Antibody Fv design against bacterial thioredoxin

The target was a bacterial thioredoxin, a small protein that reduces disulfide bonds. The site covered its active-site loop, the helix that follows and the neighbouring loops.

Target sequence: MAVTTITAANFQQEILAAQGVVLVDFWAAWCGPCQMLSPVVDEIAEEQPQIKVGKVNVDEQRELASQFQIELIPTLVAFKDGAEVGRLVGVHPKESILALVKK

Starting Fv: VH: QVQLVQSGSEVKKPGASVKVSCKASGYNLNLLTISWVRQAPGQGLEWMGWILFVNSMAKYGNNLQGRVTVTTDTSTATAYMEVRSLTSDDTAVYYCARLDDYSLKHRSDVWGQGTLVTVSS VL: DVVMTQSPLSLPVTLGQPASISCRSSQSLDYSEDESLLNWFQQRPGQSPRRLIYKASNRDSGVPDRFSGSGSGTTFTLKISRVEAEDVGIYYCMQMLELPITFGQGTKVEIK

Predicted structure:
């Protein structure tokens, strides 16, 4: 499944109105750990087609990052049927990320 | 208080190896990437690579033709840089630093104090 | 690799006078609508470098307001409005948009 770029214009439809599991990666180019986490998130999108994966560039989406109270990056936020079910701050193993969304 | 503290200066002969340590304190290791930067006498700064502490994933810039390896030990919160097959051209001050950021409030960079490595016959 | 070119490489200044340092990159450092990923560092004699400016124009915490950065695309400027004795040192621009991270050659600022 392709990774979706999430913006203020589409987050309602792509995250809040989506059925099932959505995993959202908040990131920026100046963030080294974000660049290290990105391939792991891409692998999840490829390996787990039932998980919708989105990415938010916090420099382009400052209001959206503020709405989700993002202060440190990377932050992964998991949603189920439009409701946040958990989040992880910093880089974590793929196993831990998958545990966040498989409940 | 966040800081990076490096091992002391070293004198080496050509052909030897050197391993410089960089102890991190005051960090969340899930957010910490350490860069290694060197500066030959009277010269500019050269980025050698970086390493993510939590999983030891590294990327290299000028890898000195495969002579540089960076590693971490999470149990001691210490990063290491090893340069093998030293030549006189490797004489430099070697810095560890956090050059990237992870906070939307943009935290200041942090540098170690530098480690002088002198390679002479 | 992204080549970073500074000018001048040597900048003698009189105390209290302005100083201006130019940095050019071999490719655009713009990565979002209004952000350029260009940093400026200061290295005082005998010390480790420290960041002064991030994202081309943002002053780091604790950096005096006499320092300002500007520019976008491939051309950037660091200005010191009134040089003080403590500003002696070498100034570097740096990009981290594309690996490897690269620095300019440095500009040595000294009091004449």
């Amino acid at each position: 499944m392709a990774v979706t770029t999430i913006t203020a214009a589409n987050f309602q439809q792509e995250i809040l109105a989506a059925q099932g599991v959505v995993l959202v990666d908040f990131w920026a180019a100046w963030c080294g750990p974000c660049q290290m986490l990105s391939p792991v998130v891409d692998e999840i999108a490829e390996e787990q087609p039932q998980i919708k994966v989105g990415k938010v560039n916090v420099d382009e989406q400052r209001e959206l990052a503020s709405q989700f109270q993002i202060e440190l990056i990377p932050t992964l936020v998991a949603f189920k049927d439009g409701a946040e079910v958990g989040r992880l701050v910093g880089v974590h193993p793929k196993e831990s990320i998958l545990a966040l969304v498989k409940k | 208080q966040v800081q990076l503290v490096q091992s002391g200066s070293e004198v080496k002969k050509p052909g030897a190896s050197v391993k410089v340590s960089c102890k991190a304190s005051g960090y969340n290791l899930n957010l910490l990437t350490i860069s290694w930067v060197r500066q030959a006498p009277g010269q500019g700064l050269e980025w050698m690579g970086w390493i993510l502490f939590v999983n030891s994933m590294a990327k290299y810039g000028n890898n000195l033709q495969g002579r540089v390896t960076v590693t971490t030990d999470t149990s001691t919160a210490t990063a290491y840089m090893e340069v093998r097959s030293l030549t006189s051209d490797d004489t430099a001050v070697y810095y560890c630093a956090r050059l990237d950021d992870y906070s939307l409030k943009h935290r200041s960079d942090v540098w170690g104090q530098g480690t002088l490595v002198t390679v002479s016959s | 690799d992204v080549v970073m070119t500074q000018s001048p490489l040597s900048l003698p200044v009189t105390l209290g006078q302005p100083a201006s340092i130019s940095c050019r990159s071999s490719q655009s450092l713009d990565y979002s609508e209004d952000e350029s990923l260009l940093n400026w560092f200061q290295q005082r004699p005998g010390q480790s470098p420290r960041r002064l400016i991030y994202k081309a124009s943002n002053r780091d915490s604790g950096v005096p307001d006499r320092f300002s950065g500007s520019g976008s695309g491939t051309t950037f400027t660091l200005k010191i409005s009134r040089v003080e004795a403590e500003d002696v040192g070498i100034y570097y621009c740096m990009q981290m948009l594309e690996l490897p991270i690269t620095f300019g050659q440095g500009t040595k600022v000294e009091i004449k």

Numbering is sequential along each chain. Antibody residues are marked heavy or light, and all others belong to the target. Every structure and every effect on binding was computed, not measured.

In the starting model, heavy CDR3 lay along Trp30 and the stretch from Ile70 to Ile73. Heavy CDR1 and CDR2 covered Gly32, Pro33, Met36 and Val89 to Val91, while the light chain faced Ala29, Trp30, Asp59, Glu60 and Arg62. Each candidate was compared with the parent sequence, the best design at that point.

Heavy N55L+D100N+S103D was predicted to be beneficial. In CDR2, heavy Leu55 rested against Val91 and Pro93, where asparagine had only grazed Val91. In CDR3, heavy Asn100 kept the hydrogen bond to the Gly32 backbone and contacted Pro33, and heavy Asp103 settled against Leu72. Better nonpolar coverage plausibly helped, although no single mutation could be credited. This became the parent sequence.

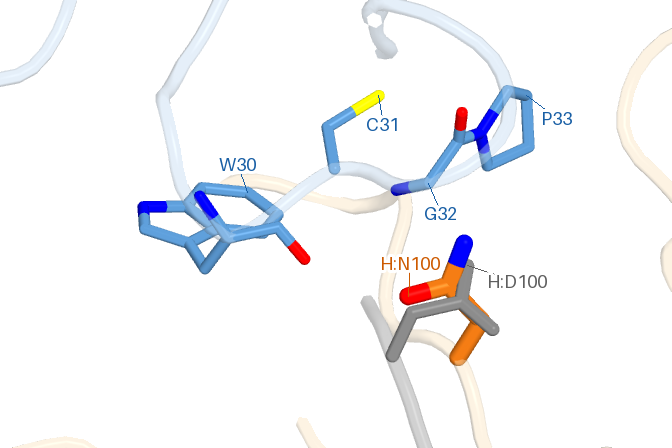
Heavy D100N near Trp30, Gly32 and Pro33, with the old side chain in gray, the new one in orange and target residues in blue. In every panel, a dashed line is a polar contact in that particular model; the text counts only contacts that most of the models share.

Heavy L52M+L55G was expected to be a much weaker binder. Heavy Met52 touched Gly32 and Met36 but gave up the leucine's contacts with Pro33 and Val91, and glycine at heavy 55 had no side chain to reach Val91 or Pro93. Uncovering this hydrophobic patch was the likely cost.

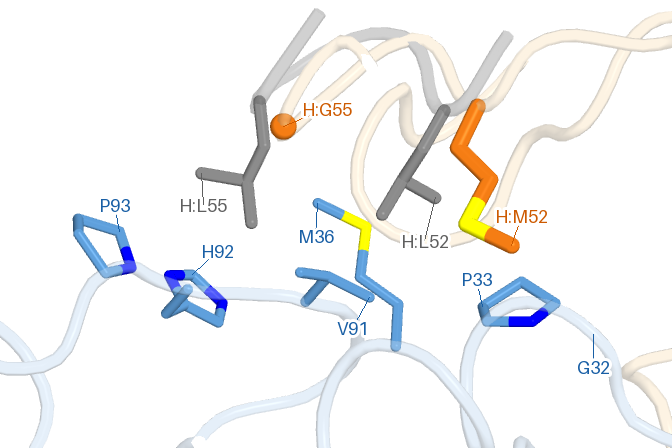
Heavy L52M+L55G with Pro33, Met36, Val91 and Pro93.

Heavy L55Y+D101Y+L104E was far inferior by the score. The complex could not be modelled reliably, so the new contacts were unknown. In the parent sequence, heavy Leu104 sat among Trp30, Val58, Ile70 and Ile73, a mostly nonpolar setting that would probably suit glutamate poorly.

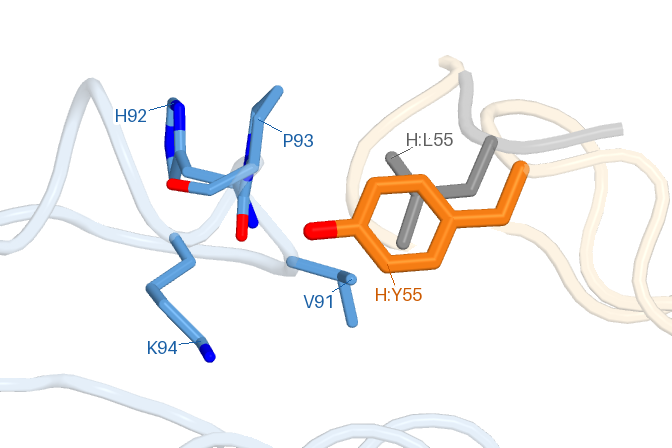
Heavy L55Y near Val91, His92 and Pro93.

Light E35W+L37I, both in CDR1, was predicted to be strongly deleterious. Light Trp35 reached Ala29 and removed a like-charge pairing with Asp59, but sacrificed the salt bridge to Arg62. Light Ile37 lost the leucine's contact with Trp30, as did the unchanged light Tyr31. Either the broken ion pair or the reduced cover on Trp30 could have mattered.

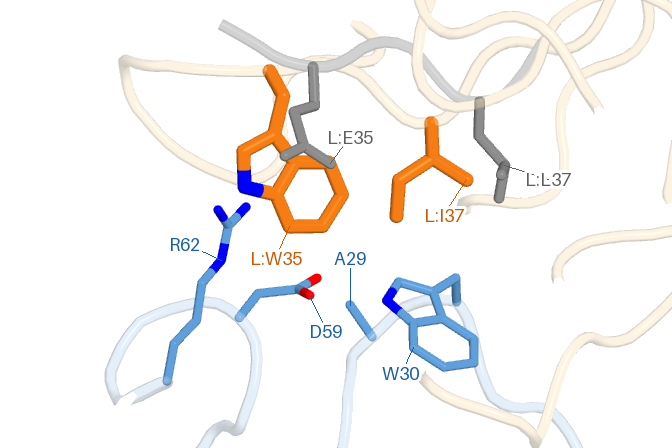
Light E35W+L37I with Ala29, Trp30, Asp59 and Arg62.

Heavy T33V with light S32T+E35V was predicted to weaken binding. Heavy Val33, in CDR1, lay against Gly32 and Pro33, where threonine had only brushed Pro33. Light Thr32 hardly reached Glu60, and light Val35 made no lasting contact. The loss of the Arg62 salt bridge may have outweighed the added packing.

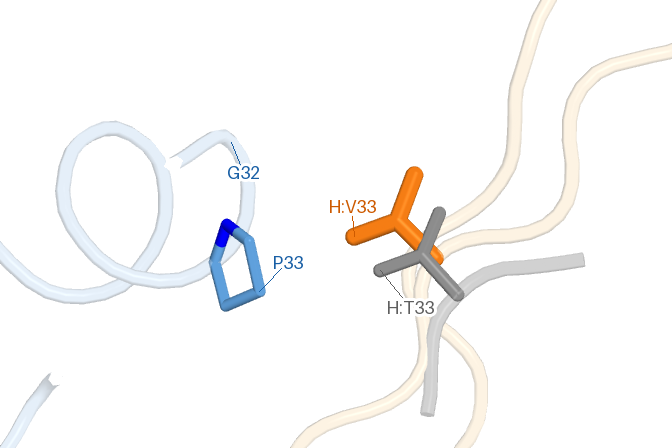
Heavy T33V beside Gly32 and Pro33.

Heavy L31M+K59Y scored as markedly inferior. Heavy Met31 kept the leucine's contacts with Leu72, Val89 and Gly90 and added Ile73, while heavy Tyr59 lost only a marginal approach to Met36. These contacts did not explain the drop.

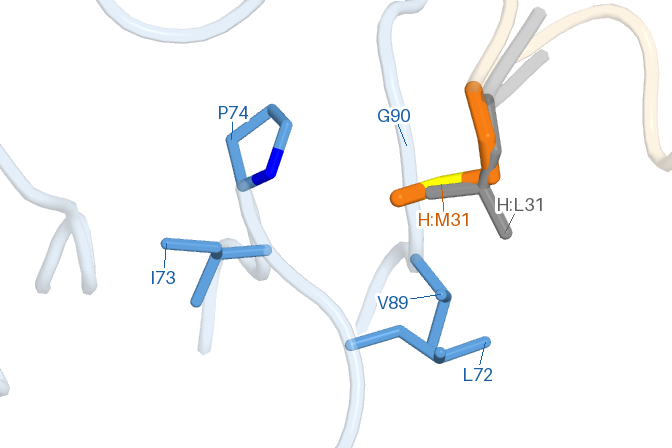
Heavy L31M among Leu72, Ile73, Val89 and Gly90.

Heavy Y102T with light Y31P+S32T was predicted to be neutral. Heavy Thr102 traded the tyrosine's contact with Leu72 for one with Pro33 and preserved the backbone hydrogen bond to Ile73. Light Pro31 kept Ala29 but lost Trp30, and light Thr32 just skimmed Glu60. Both aromatic rings seemed dispensable in this combination, but the parent sequence was retained.

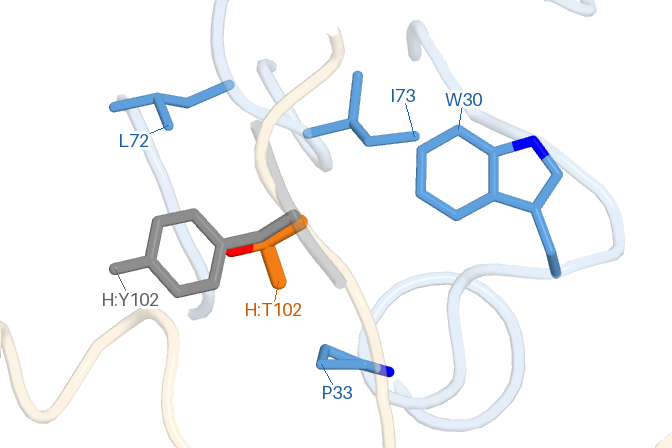
Heavy Y102T with Pro33, Leu72 and Ile73.

With heavy N30L+V54I, predicted binding weakened sharply. Heavy Asn30 had bonded to the Val91 backbone through both its main chain and its side chain, and leucine could keep only the main-chain bond. Heavy Ile54 fitted more closely against Val91, but that apparently did not make up for the missing polar contact.

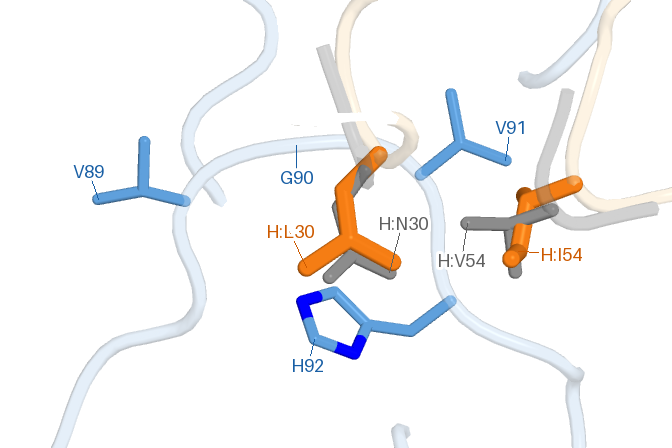
Heavy N30L+V54I along Val89, Gly90, Val91 and His92.

Heavy V54Y+D103G+L104I was predicted to be highly deleterious. Heavy Tyr54 reached Pro93, but heavy Gly103 loosened the contact with Leu72. Heavy Ile104 kept the backbone bond to Glu71 while losing Trp30 and Ile73, and heavy Arg107 also left Trp30. Isoleucine branches closer to the backbone than leucine and may have fitted this hollow less well.

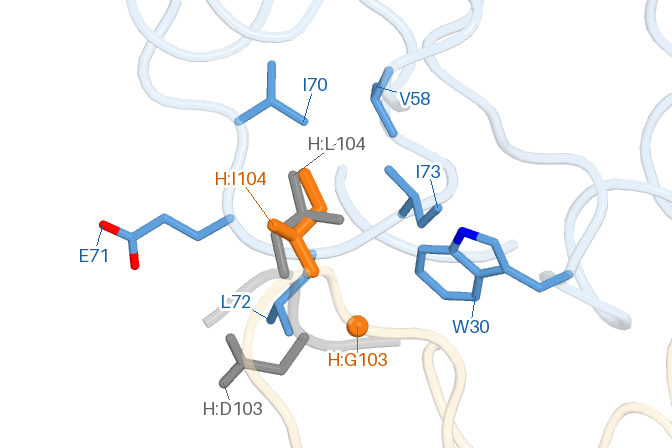
Heavy D103G+L104I with Trp30, Val58 and Ile70 to Ile73.

A much weaker binder was expected from heavy N28T+L55F+L104F. Heavy 28 stayed clear of the target, and heavy Phe55 added His92 to its contacts. Heavy Phe104 reached Ala65 but, like isoleucine, lost Trp30 and Ile73. The side-chain bond of heavy Asn30 also moved from Val91 to Val89, suggesting that the larger rings disturbed the fit.

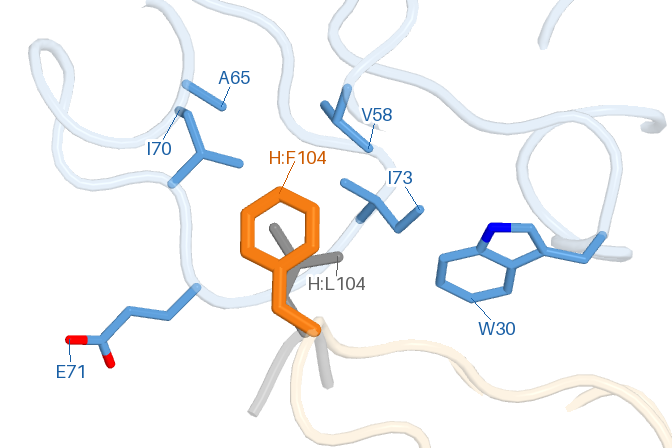
Heavy L104F with Trp30, Val58, Ala65, Ile70 and Ile73.

Heavy T33Y+L55D with light E35D was far inferior by the score. Heavy Tyr33 contacted Pro33, light Asp35 preserved the Arg62 salt bridge, and heavy Lys105 gained one with Glu71. However, heavy Asp55 left Val91 and Pro93 for Met36, and heavy Leu52 also lost Val91. Exposure of that nonpolar patch was again a plausible cause.

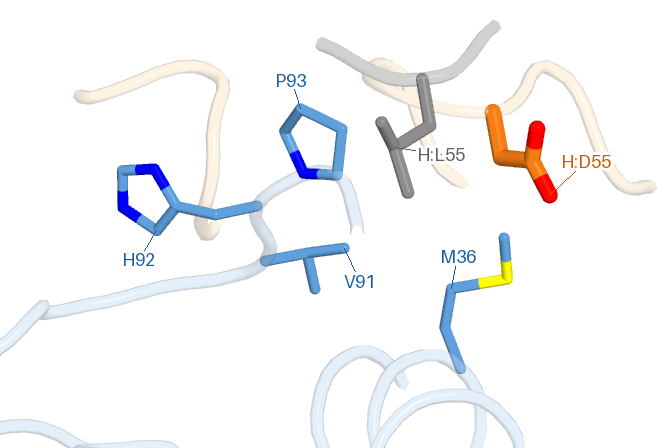
Heavy L55D with Met36, Val91 and Pro93.

Heavy M57K+Y102T with light Y31P left predicted binding essentially unchanged. Heavy Lys57 only brushed Met36 and Val40, where methionine had rested on Met36. Heavy Thr102 again exchanged Leu72 for Pro33, and light Pro31 made little contact. The methionine appeared not to be essential, though offsetting effects were possible. The parent sequence stayed.

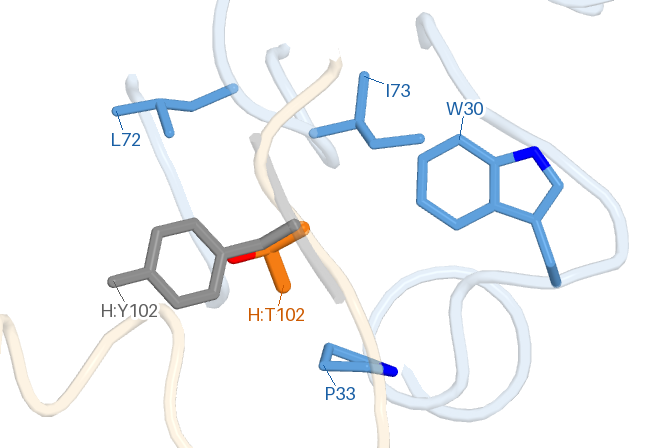
Heavy Y102T near Trp30, Pro33, Leu72 and Ile73.

Heavy N30Y+D101A+R107M was predicted to weaken binding greatly. Like leucine before it, heavy Tyr30 lacked the side-chain bond to Val91, and neighbouring heavy Leu31 lost Leu72 and Val89. Heavy Ala101 still touched Trp30, whereas heavy Met107 did not. The shared loss suggested that the small polar side chain at heavy 30 helped to seat CDR1.

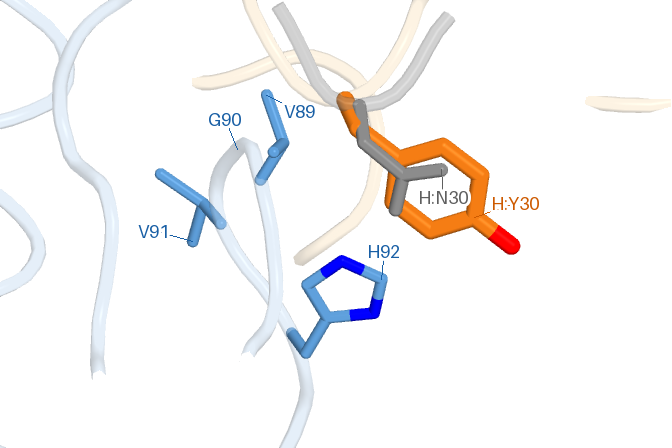
Heavy N30Y beside Val89, Gly90, Val91 and His92.

Heavy L52D+Y102T was expected to be a stronger binder. Heavy Asp52 kept only Met36 of the leucine's partners, while heavy Thr102 took up Pro33 and kept its bond to Ile73. Heavy Thr33, Trp50 and Val54 gained contacts with Pro33, Gln35 and His92, respectively. The smaller side chains may have let the loops settle better. Y102T had appeared in neutral candidates, which pointed to Asp52 or the pairing without isolating either. This became the parent sequence.

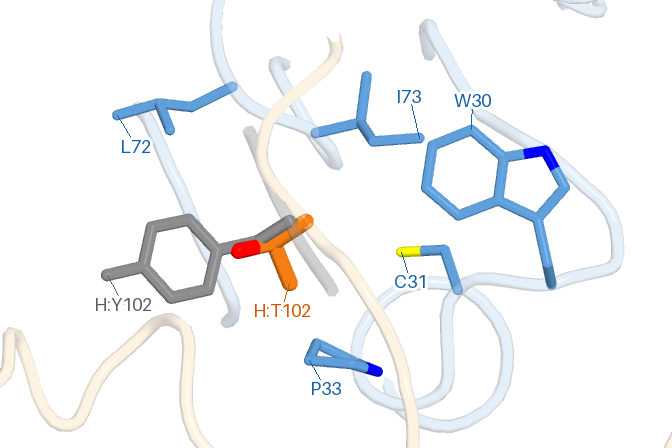
Heavy Y102T with Cys31, Pro33, Leu72 and Ile73.

Heavy D52A with light L37V was predicted to be severely deleterious. Heavy Ala52 still touched Met36, but heavy Val54 lost His92. The shorter light Val37 lost Ala29 and scarcely reached Trp30, although light Lys55 gained contact there. As with isoleucine, light 37 had drawn away from Trp30, but a role for the heavy-chain aspartate could not be excluded.

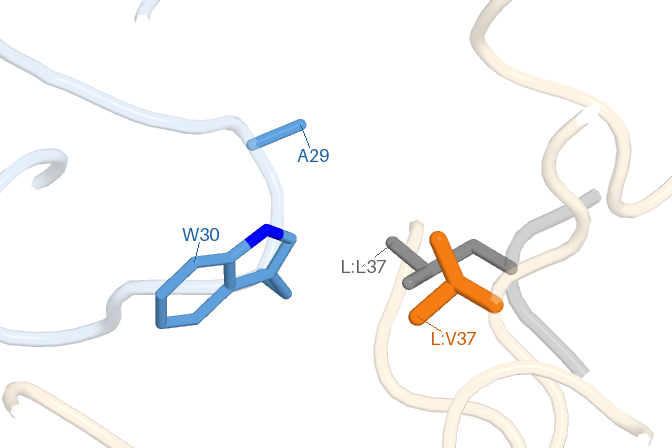
Light L37V next to Ala29 and Trp30.

Heavy T33V with light I101Y was superior by the score. Replacing a hydroxyl with a methyl extended the contacts of heavy 33 from Pro33 alone to Gly32 and Met36 as well, suiting this nonpolar helix end. Light Tyr101, in CDR3, just reached Gln35, where isoleucine had made no steady contact. T33V had earlier appeared in an inferior candidate, so its partners or background probably mattered. Both mutations entered the parent sequence.

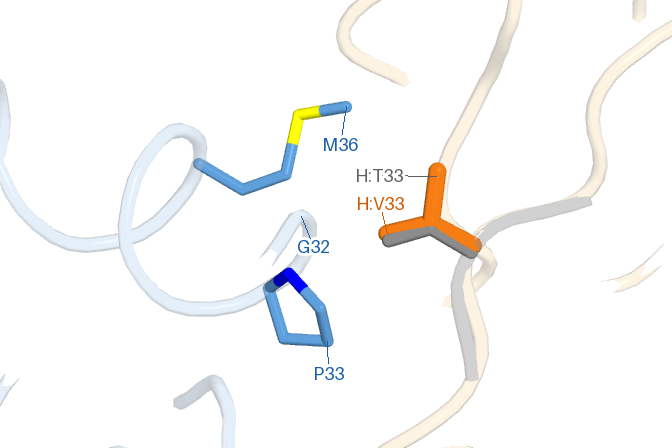
Heavy T33V with Gly32, Pro33 and Met36.

Heavy D101Y+L104I with light Y31Q was predicted to weaken binding. Heavy Tyr101 only grazed Trp30 and Cys31, where aspartate had rested on Trp30. Heavy Ile104 gained Val58 but again lost Trp30 and Ile73, and light Gln31 kept Ala29 but lost Asp59. Heavy His106 took over from heavy Arg107 at Trp30, yet thinner coverage of that ring was the likely penalty.

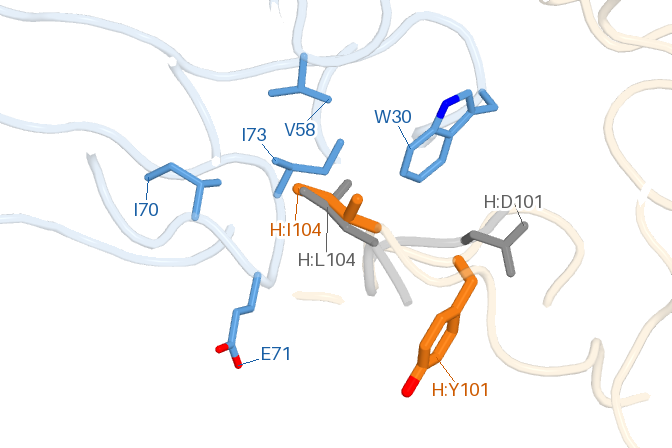
Heavy D101Y+L104I with Trp30, Val58, Ile70 and Ile73.

The best design carried heavy T33V+L52D+N55L+D100N+Y102T+S103D and light I101Y. It was expected to be a much stronger binder than the starting Fv, and its interface was modelled with confidence.

Final Fv: VH: QVQLVQSGSEVKKPGASVKVSCKASGYNLNLLVISWVRQAPGQGLEWMGWIDFVLSMAKYGNNLQGRVTVTTDTSTATAYMEVRSLTSDDTAVYYCARLNDTDLKHRSDVWGQGTLVTVSS VL: DVVMTQSPLSLPVTLGQPASISCRSSQSLDYSEDESLLNWFQQRPGQSPRRLIYKASNRDSGVPDRFSGSGSGTTFTLKISRVEAEDVGIYYCMQMLELPYTFGQGTKVEIK

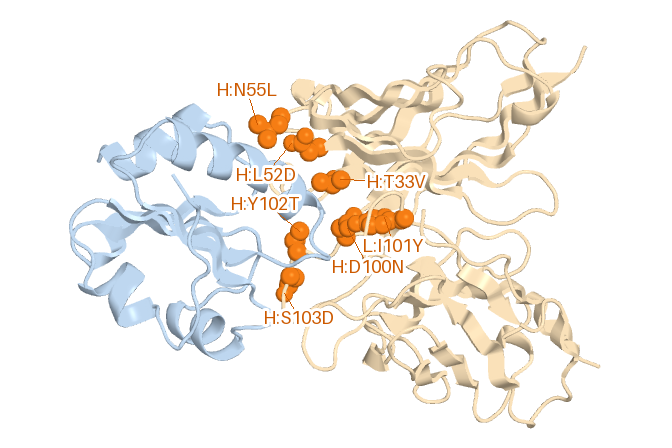
The final complex, with the target in pale blue, the antibody in pale orange and side chains that differ from the start as orange spheres.

Because mutations were always combined, the preferences at individual positions remained inferences. The predictions favored enclosing Trp30 from both chains, chiefly with leucines at heavy 104 and light 37, supported by heavy Asp101 and Arg107. They also favored satisfying the target's exposed backbone: heavy Asn30 bonded to Val91, heavy Asn100 to Trp30 in the final model, and the main chain of heavy 102 and 104 to Ile73 and Glu71.

On the nonpolar surface, the predictions favored modest aliphatic side chains, with heavy Leu55 on Val91 and Pro93 and heavy Val33 on Gly32, Pro33 and Met36. Heavy Asp52 with Thr102 was preferred to the bulkier original pair, and light Glu35 supplied an acidic partner for Arg62. The changes to avoid, by these predictions, were replacing any of the leucines at heavy 55, heavy 104 or light 37, removing the hydrogen-bonding amide at heavy 30, and making light 35 hydrophobic.